# Reading a nanobody interface, one variant at a time

The target is an IrrE N-terminal-like domain-containing protein from Candidatus Pacearchaeota, possibly a single domain of it: MGVYQGYQIFMRHHGKVIPLSLQEGHSGFFEVIRSIDIIAIGVNESLTQPEKVKTIIHEFVHLGIEREHIFGDYNSNPFNNMDKNDFTRYEENVESLTQDIYNCQPRFVEHIMQRFLRKD

The starting binder is a nanobody (VHH): QVQLVETGGGLVQAGGSLRLSCAASGSTSSILLLGWFRQAPGKEREFVATIWKPGNDQYYADSVKGRFTISRDNGKNMVYLQMHSLKPEDTAIYYCAAIVYRRSSGRGFKIYWGQGTQVTVSS

Folding the sequences together gives this model.
Amino acid sequence: MGVYQGYQIFMRHHGKVIPLSLQEGHSGFFEVIRSIDIIAIGVNESLTQPEKVKTIIHEFVHLGIEREHIFGDYNSNPFNNMDKNDFTRYEENVESLTQDIYNCQPRFVEHIMQRFLRKD
Amino acid sequence: QVQLVETGGGLVQAGGSLRLSCAASGSTSSILLLGWFRQAPGKEREFVATIWKPGNDQYYADSVKGRFTISRDNGKNMVYLQMHSLKPEDTAIYYCAAIVYRRSSGRGFKIYWGQGTQVTVSS
């Protein structure tokens, strides 16, 4: 399943989940910071903990799907060059997969929460 | 918009110690990470140590674990790299770096680099 590939890539490349002050309605994003070999996932710090877990899963789904392109040139990456309709459809598919994972993979959900959102 | 100035480099014998300092100025409230990177002749710039502003999490390259300590001055935008048990292979230009998030675009981590300070470890 693509989400596990996204998770594995994230962890292999020094992945960091970062709470950020994002605009309302913007839950998160990932970014490959190639010059220092870090994959960062920004998560809106105002979200509830379940929303943060879903956001992290959402970005892992992106990473899994986009994996063949994330280390290449940004401007030639087809996922950075979608028109609005293609992007909307893509995001809807990613969100649907995210909901399925969140509802059907409780051990993975718990792992995400403990690994990236634990308070201790 | 962020300026970084490194100090503390120099020549030291193997087994010795140095402390590098990095002062950040400018738009420093948006800095998420401060760190040290190094570049030896003929090599790519490589990660040494980072400290994340939220939570003060510290991360080290395997080659320096147990020998180097990164720290940050609370209330000041200073980061330090305390280096012990230095080896000739630690010889490099050491760069301070800051990662900033630029809110305006939704994607936009930006990296600012200092000028670098030379560390030379003689055998």
């Amino acid at each position: 399943m693509g989400v596990y590939q996204g998770y594995q890539i994230f962890m292999r490349h020094h992945g960091k989940v970062i709470p950020l002050s994002l605009q309302e309605g913007h839950s998160g994003f990932f970014e490959v910071i190639r010059s220092i070999d870090i994959i960062a996932i920004g998560v809106n710090e105002s979200l509830t903990q379940p929303e943060k877990v879903k956001t992290i899963i959402h970005e892992f789904v992106h990473l899994g799907i986009e994996r063949e392109h994330i280390f290449g040139d940004y401007n030639s990456n087809p996922f950075n060059n979608m028109d609005k309709n293609d992007f909307t459809r893509y995001e809807e598919n990613v969100e649907s997969l995210t909901q399925d994972i969140y509802n059907c993979q409780p051990r993975f959900v718990e792992h995400i929460m403990q690994r990236f959102l634990r308070k201790d | 918009q962020v300026q970084l100035v490194e100090t503390g480099g120099g020549l030291v014998q193997a087994g010795g110690s140095l402390r590098l300092s990095c002062a950040a100025s400018g738009s420093t409230s948006s800095i998420l990470l401060l760190g040290w990177f190094r570049q030896a002749p003929g090599k790519e710039r490589e990660f040494v140590a980072t400290i994340w502003k939220p939570g003060n999490d510290q991360y080290y390259a395997d080659s320096v674990k147990g020998r180097f300590t990164i720290s940050r001055d609370n209330g000041k935008n200073m980061v330090y790299l305390q280096m012990h048990s230095l080896k000739p292979e630690d010889t490099a230009i050491y760069y301070c770096a800051a990662i900033v998030y630029r809110r305006s675009s939704g994607r936009g981590f930006k990296i600012y680099w200092g000028q670098g300070t030379q560390v030379t470890v003689s055998s």

The target site spans strands bearing Lys16, Ile18, Leu20, Phe29, Glu31, Ile33, Ile38 and Ala40, and loops bearing His14, Ser21, Leu22, Ser35 and Ile36. Numbering runs sequentially along each chain, without an antibody scheme.

All structures and outcomes here are computed predictions, not laboratory measurements. Each variant is made from, and compared with, the current lead. At first that is the starting nanobody, which has no reliably modelled position on the target and so no contacts to trust.

## 1. Trp52→Tyr/Ile99→Pro

What follows from a smaller aromatic ring in the binder's CDR2 loop and a backbone-constraining proline in CDR3?

Result: Predicted binding is weaker. The placement remains uncertain, so no contact explains the decline.

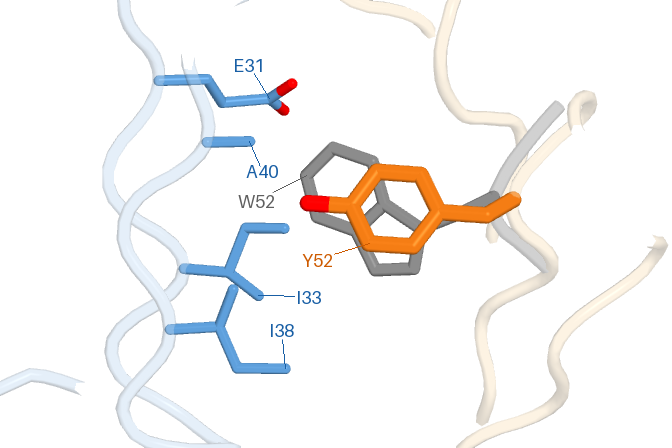
Trp52→Tyr near target Glu31, Ile33, Ile38 and Ala40, with the old binder overlaid on the new pose (old side chain gray, new orange, target blue). Dashes in these pictures mark polar contacts in a single prediction; only those that persist from model to model count as bonds in the text.

## 2. Leu32→Trp/Phe109→Arg

How does the binder fare with more bulk in CDR1 and a positive charge replacing a CDR3 ring?

Result: The pair is predicted to diminish binding. No dependable pose emerges, and the substitutions cannot be judged separately.

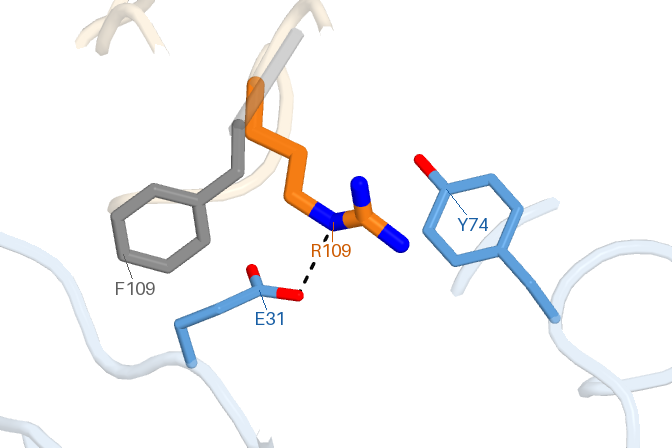
Phe109→Arg near target Glu31 and Tyr74, with the old binder overlaid on the new pose.

## 3. Phe109→Ile

What if binder position 109 stays hydrophobic but trades its flat ring for a branched chain?

Result: Predicted binding is weaker, and the pose is still unsettled. This single substitution hints that hydrophobicity alone is insufficient here.

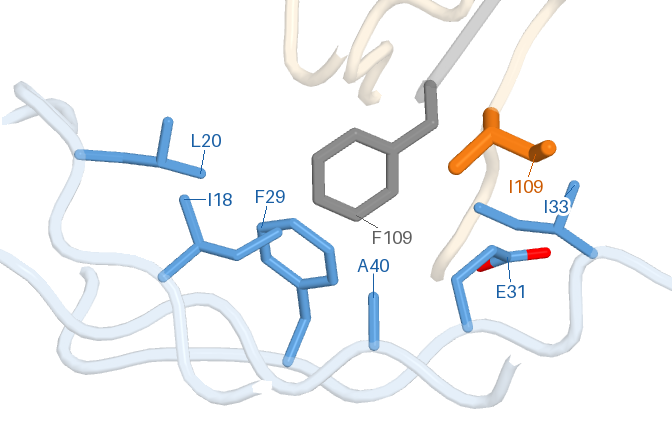
Phe109→Ile beside target Ile18, Leu20, Phe29, Glu31, Ile33 and Ala40.

## 4. Tyr101→Val/Phe109→Asn

Two CDR3 rings give way to smaller side chains, one nonpolar and one polar. Which way does the prediction move?

Result: Toward weaker binding, with no trustworthy interface to show why.

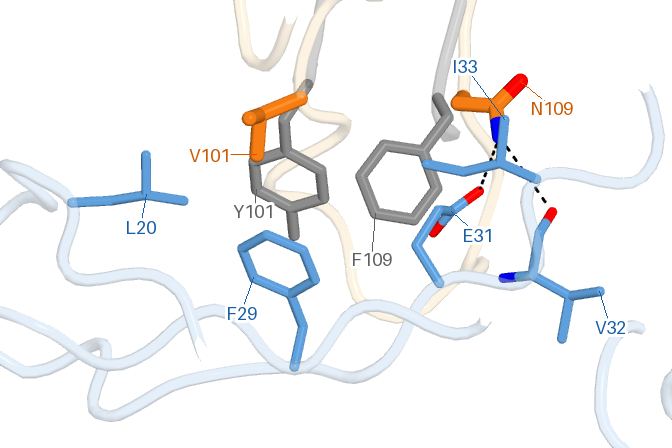
Tyr101→Val/Phe109→Asn near target Leu20, Phe29, Glu31 and Ile33, with the old binder overlaid on the new pose.

## 5. Trp52→Tyr/Arg107→Trp

What happens when tyrosine at binder position 52 accompanies a large aromatic in place of a CDR3 charge?

Result: The combination is predicted to diminish binding and leaves the placement unresolved. The starting nanobody remains the current lead.

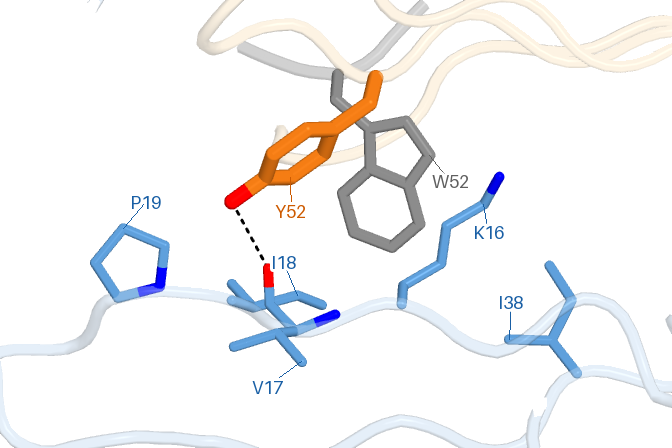
Trp52→Tyr near target Lys16, Val17, Ile18, Pro19 and Ile38.

## 6. Gly108→His

Glycine gives the binder's CDR3 flexibility but no side chain. What does a polar ring do in its place?

Result: It is predicted to boost binding, and this variant becomes the current lead. A well-defined pose appears, with His108 resting against target Phe29 and hydrogen bonding to target Glu31, including through the backbone. These contacts, perhaps with a less flexible loop, may fix CDR3 against the strand.

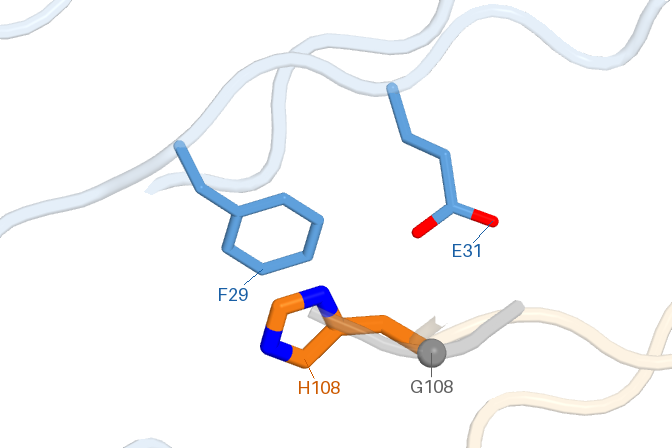
Gly108→His with target Phe29 and Glu31.

## 7. Phe109→Ile

In the current lead, binder Phe109 lies against target Ile18, Phe29, Glu31, Ile33 and Ala40 and makes a backbone hydrogen bond to Glu31. How does isoleucine fare in this setting?

Result: Predicted binding is weaker, and the pose becomes unreliable. Isoleucine probably cannot cover this broad, mostly nonpolar patch as the ring does.

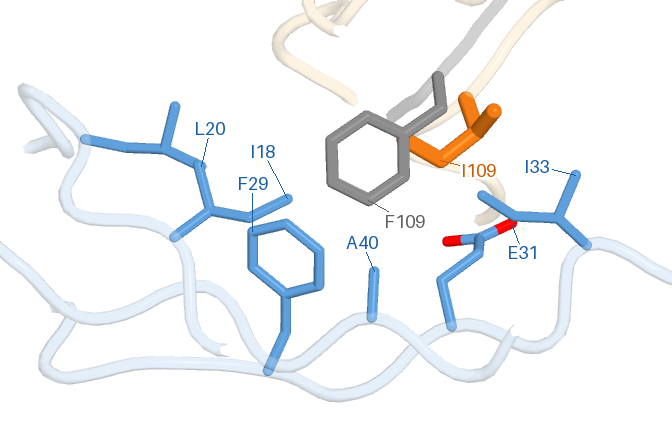
Phe109→Ile among target Ile18, Leu20, Phe29, Glu31, Ile33 and Ala40.

## 8. His108→Glu

Binder His108 touches target Phe29 and hydrogen bonds to target Glu31. What comes of a different polar residue, glutamate?

Result: It is predicted to diminish binding sharply, and the model loses its defined placement. A negative charge beside the target's own glutamate likely brings repulsion, and a charged carboxylate cannot donate a hydrogen bond.

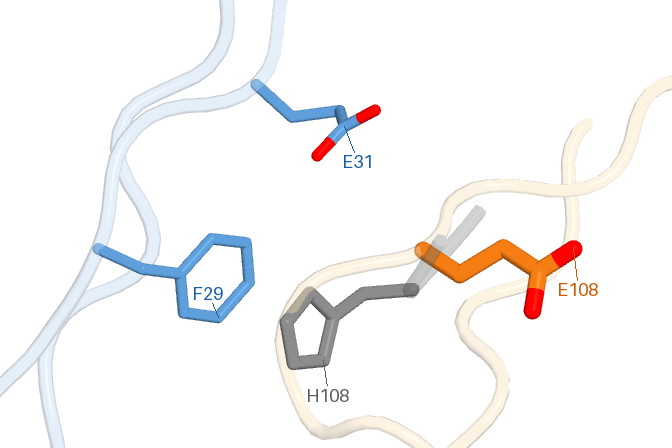
His108→Glu beside target Phe29 and Glu31.

## 9. Leu32→Lys

The binder's Leu32, in CDR1, sits against target Ile18 and Leu20. What is the effect of a longer, positively charged chain?

Result: Predicted binding is much weaker, with no dependable pose. These nonpolar neighbours offer lysine no partner, so the likely cost is drawing its charge away from water.

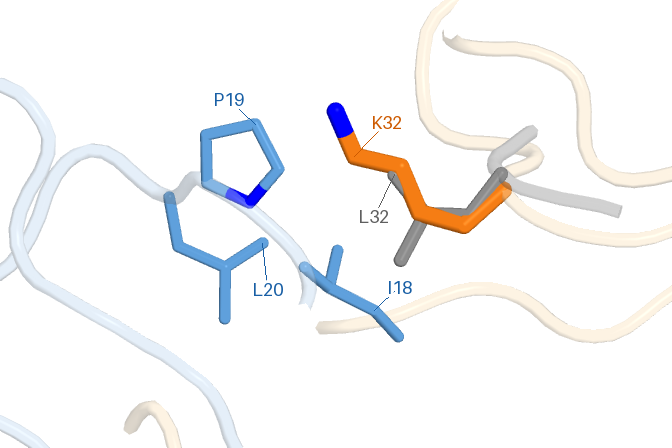
Leu32→Lys near target Ile18, Pro19 and Leu20.

## 10. Leu34→Met/Trp52→Phe

Binder Leu34 makes no consistent target contact, while Trp52 covers target Lys16, Ile18 and Ile38. What do two conservative substitutions bring?

Result: They are predicted to diminish binding. Met34 still has no regular partner. Phe52 keeps Lys16 and Ile18 but misses Ile38, while binder Tyr59 gains packing against target Lys16. The smaller ring may cover too little, though methionine could also contribute.

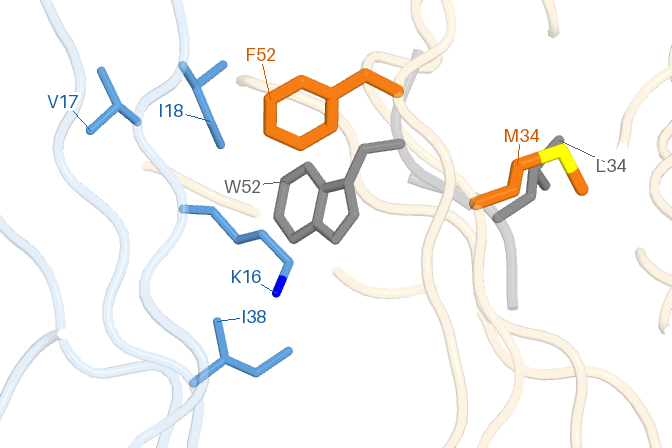
Leu34→Met/Trp52→Phe with target Lys16, Val17, Ile18 and Ile38.

## 11. Phe109→Lys

Binder Phe109 contacts target Glu31 as well as Ile18, Phe29, Ile33 and Ala40. How does a residue charged oppositely to that glutamate do?

Result: Predicted binding is far weaker, and the placement turns uncertain. Any attraction to Glu31 apparently fails to repay the lost nonpolar packing, consistent with isoleucine also falling short of the ring.

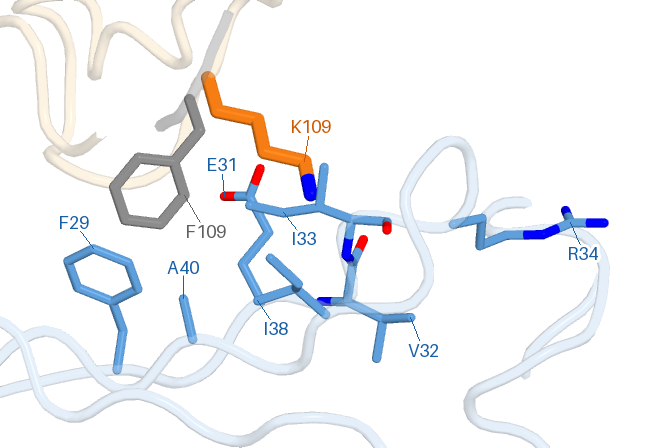
Phe109→Lys near target Phe29, Glu31, Ile33, Arg34, Ile38 and Ala40, with the variant overlaid on the earlier design's pose.

## 12. Leu33→Phe/Arg107→Lys

Binder Leu33 only grazes target Ile38, and binder Arg107 leans on target Glu31. What happens when the first grows and the second keeps its charge in a slimmer form?

Result: The pair is predicted to boost binding greatly and is carried into the current lead. Phe33 reaches target Ile33, Ile36 and Ile38, while Lys107 stays against Glu31.

The surroundings rearrange too. Framework Phe37 meets target Ser35, and binder Phe47 and Thr50 meet target Ile36. Binder Ile111 leaves target Ile33 and Ile36, and binder Trp113 also leaves Ile36. Fuller coverage of the isoleucine cluster is a plausible explanation, although neither substitution is tested alone.

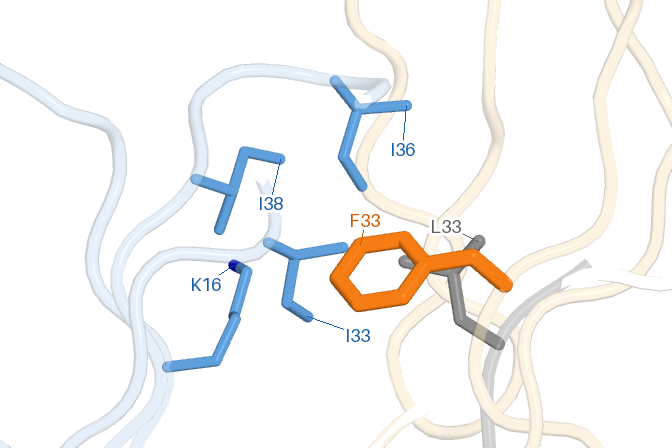
Leu33→Phe with target Lys16, Ile33, Ile36 and Ile38.

## 13. Ser30→Gly

Binder Ser30, in CDR1, has no lasting contact with the target. What does removing its side chain do?

Result: Predicted binding is essentially unchanged, and the current lead keeps serine. Gly30 also lacks a steady partner, which probably explains the indifference.

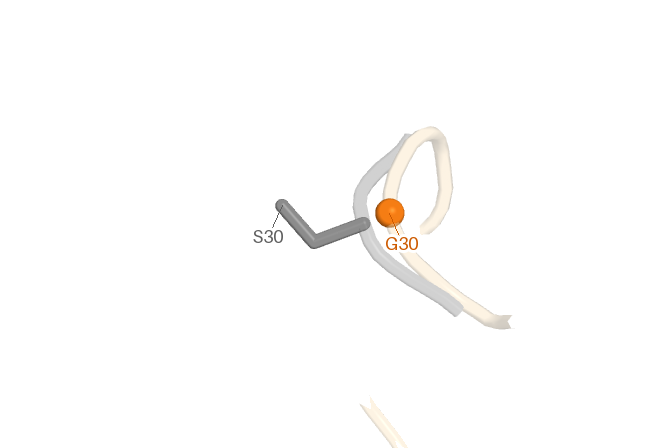
Ser30→Gly, with no target residue near enough to be drawn.

## 14. Phe33→Tyr/Phe109→Ile

Binder Phe33 covers target Ile33, Ile36 and Ile38, and binder Phe109 covers the patch around target Ile18, Phe29 and Ala40. What if one ring gains a hydroxyl and the other becomes isoleucine?

Result: Predicted binding is much weaker, and no reliable pose remains. Ile109 is already unfavorable alone in earlier backgrounds. A hydroxyl among isoleucines may add a penalty, but its share is unknown.

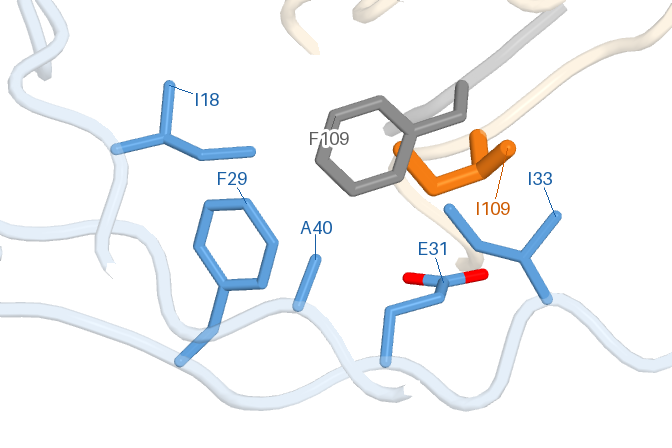
Phe109→Ile amid target Ile18, Phe29, Glu31, Ile33 and Ala40.

## 15. Thr50→Arg/Ile111→Thr

Binder Thr50 touches target Ile36, and binder Ile111 just brushes target Ser35. How do a long charged chain and a small hydroxyl-bearing one compare?

Result: Together they are predicted to diminish binding. Arg50 contacts target Ile36 and Ile38, and Thr111 packs against and hydrogen bonds to Ser35. Binder Lys107 gains target Tyr74, and binder Tyr59 switches its hydrogen bond from target Lys16 to His14.

However, binder Phe33 loses target Ile33, and binder Phe47 loses target Ile36. Arginine may crowd the nonpolar cluster, a reminder that new contacts can displace more useful ones.

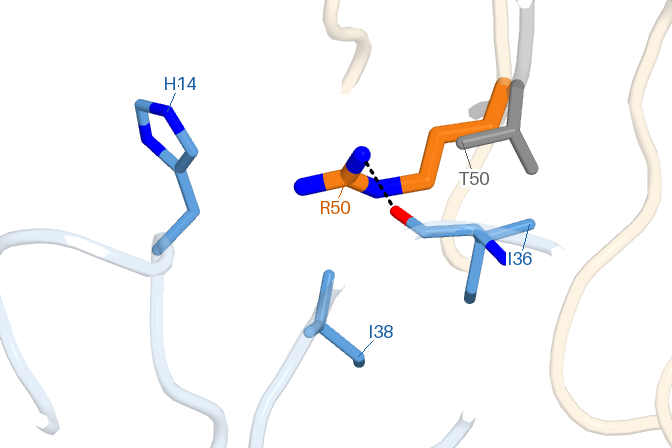
Thr50→Arg near target His14, Ile36 and Ile38.

## 16. His108→Asn/Ile111→His

Binder His108 touches target Phe29 and hydrogen bonds to Glu31, while binder Ile111 makes only glancing contact with target Ser35. What follows from an amide at the first position and a polar ring at the second?

Result: Predicted binding is stronger, and both substitutions join the current lead. Asn108 preserves the Phe29 contact and the hydrogen bonding, and adds packing against Glu31. His111 lies against Ser35 and hydrogen bonds to it.

Asparagine, like histidine and unlike glutamate, can donate a hydrogen bond, which may suit Glu31. The gain cannot be assigned to either substitution, and variant 15 shows that a bond to Ser35 does not guarantee one.

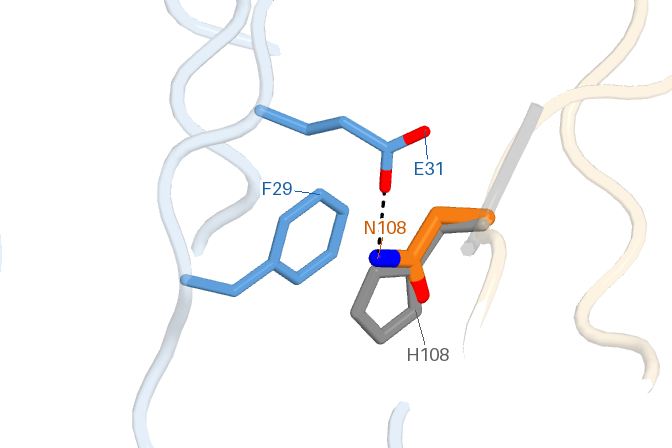
His108→Asn with target Phe29 and Glu31.

## 17. Phe33→Arg/His111→Thr

Binder Phe33 rests on target Ile33, Ile36 and Ile38, and binder His111 hydrogen bonds to target Ser35. How do arginine and threonine serve in their places?

Result: They are predicted to diminish binding severely, leaving the pose undefined. Charge in the isoleucine cluster is a likely cause. Still, Thr111 appears only in variants with weaker predicted binding and cannot be cleared.

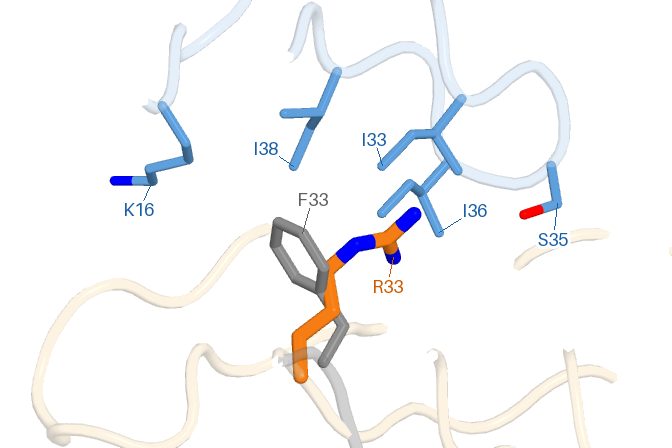
Phe33→Arg near target Lys16, Ile33, Ser35, Ile36 and Ile38, with the variant overlaid on the earlier design's pose.

## The final design

Variant 16 is the best overall, carrying Leu33→Phe/Arg107→Lys/Gly108→Asn/Ile111→His. Its predicted binding is far stronger than the starting nanobody's, and its interface is modelled with confidence.

Its sequence is: QVQLVETGGGLVQAGGSLRLSCAASGSTSSILFLGWFRQAPGKEREFVATIWKPGNDQYYADSVKGRFTISRDNGKNMVYLQMHSLKPEDTAIYYCAAIVYRRSSGKNFKHYWGQGTQVTVSS

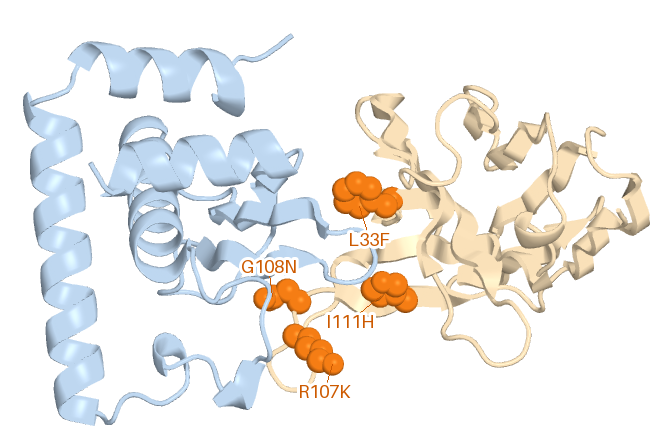
The final complex, with the target pale blue, the binder pale orange and side chains that differ from the start as orange spheres.

## What this target wants

The predictions favor a nonpolar core built on two binder phenylalanines. Phe109 covers target Ile18, Phe29, Glu31, Ile33 and Ala40, and every variant replacing it fares worse. Phe33 covers target Ile33, Ile36 and Ile38, though its support comes from paired substitutions.

Around them, binder Leu32 and Trp52 meet target Ile18, binder Tyr101 meets target Leu20, Leu22 and Phe29, and binder Phe47, Thr50 and Ile99 gather at target Ile36.

Polar groups are favored where they have partners: a hydrogen-bond donor such as asparagine or histidine at binder position 108 for target Glu31, and possibly histidine at 111 for target Ser35. Target Lys16 forms a salt bridge with binder Asp57 and a hydrogen bond with binder Tyr59, though neither is varied here.

The predictions argue against an acid at binder position 108, lysine at 32, and isoleucine or lysine at 109. Less certainly, they disfavor arginine at 33 or 50 and a smaller ring at 52.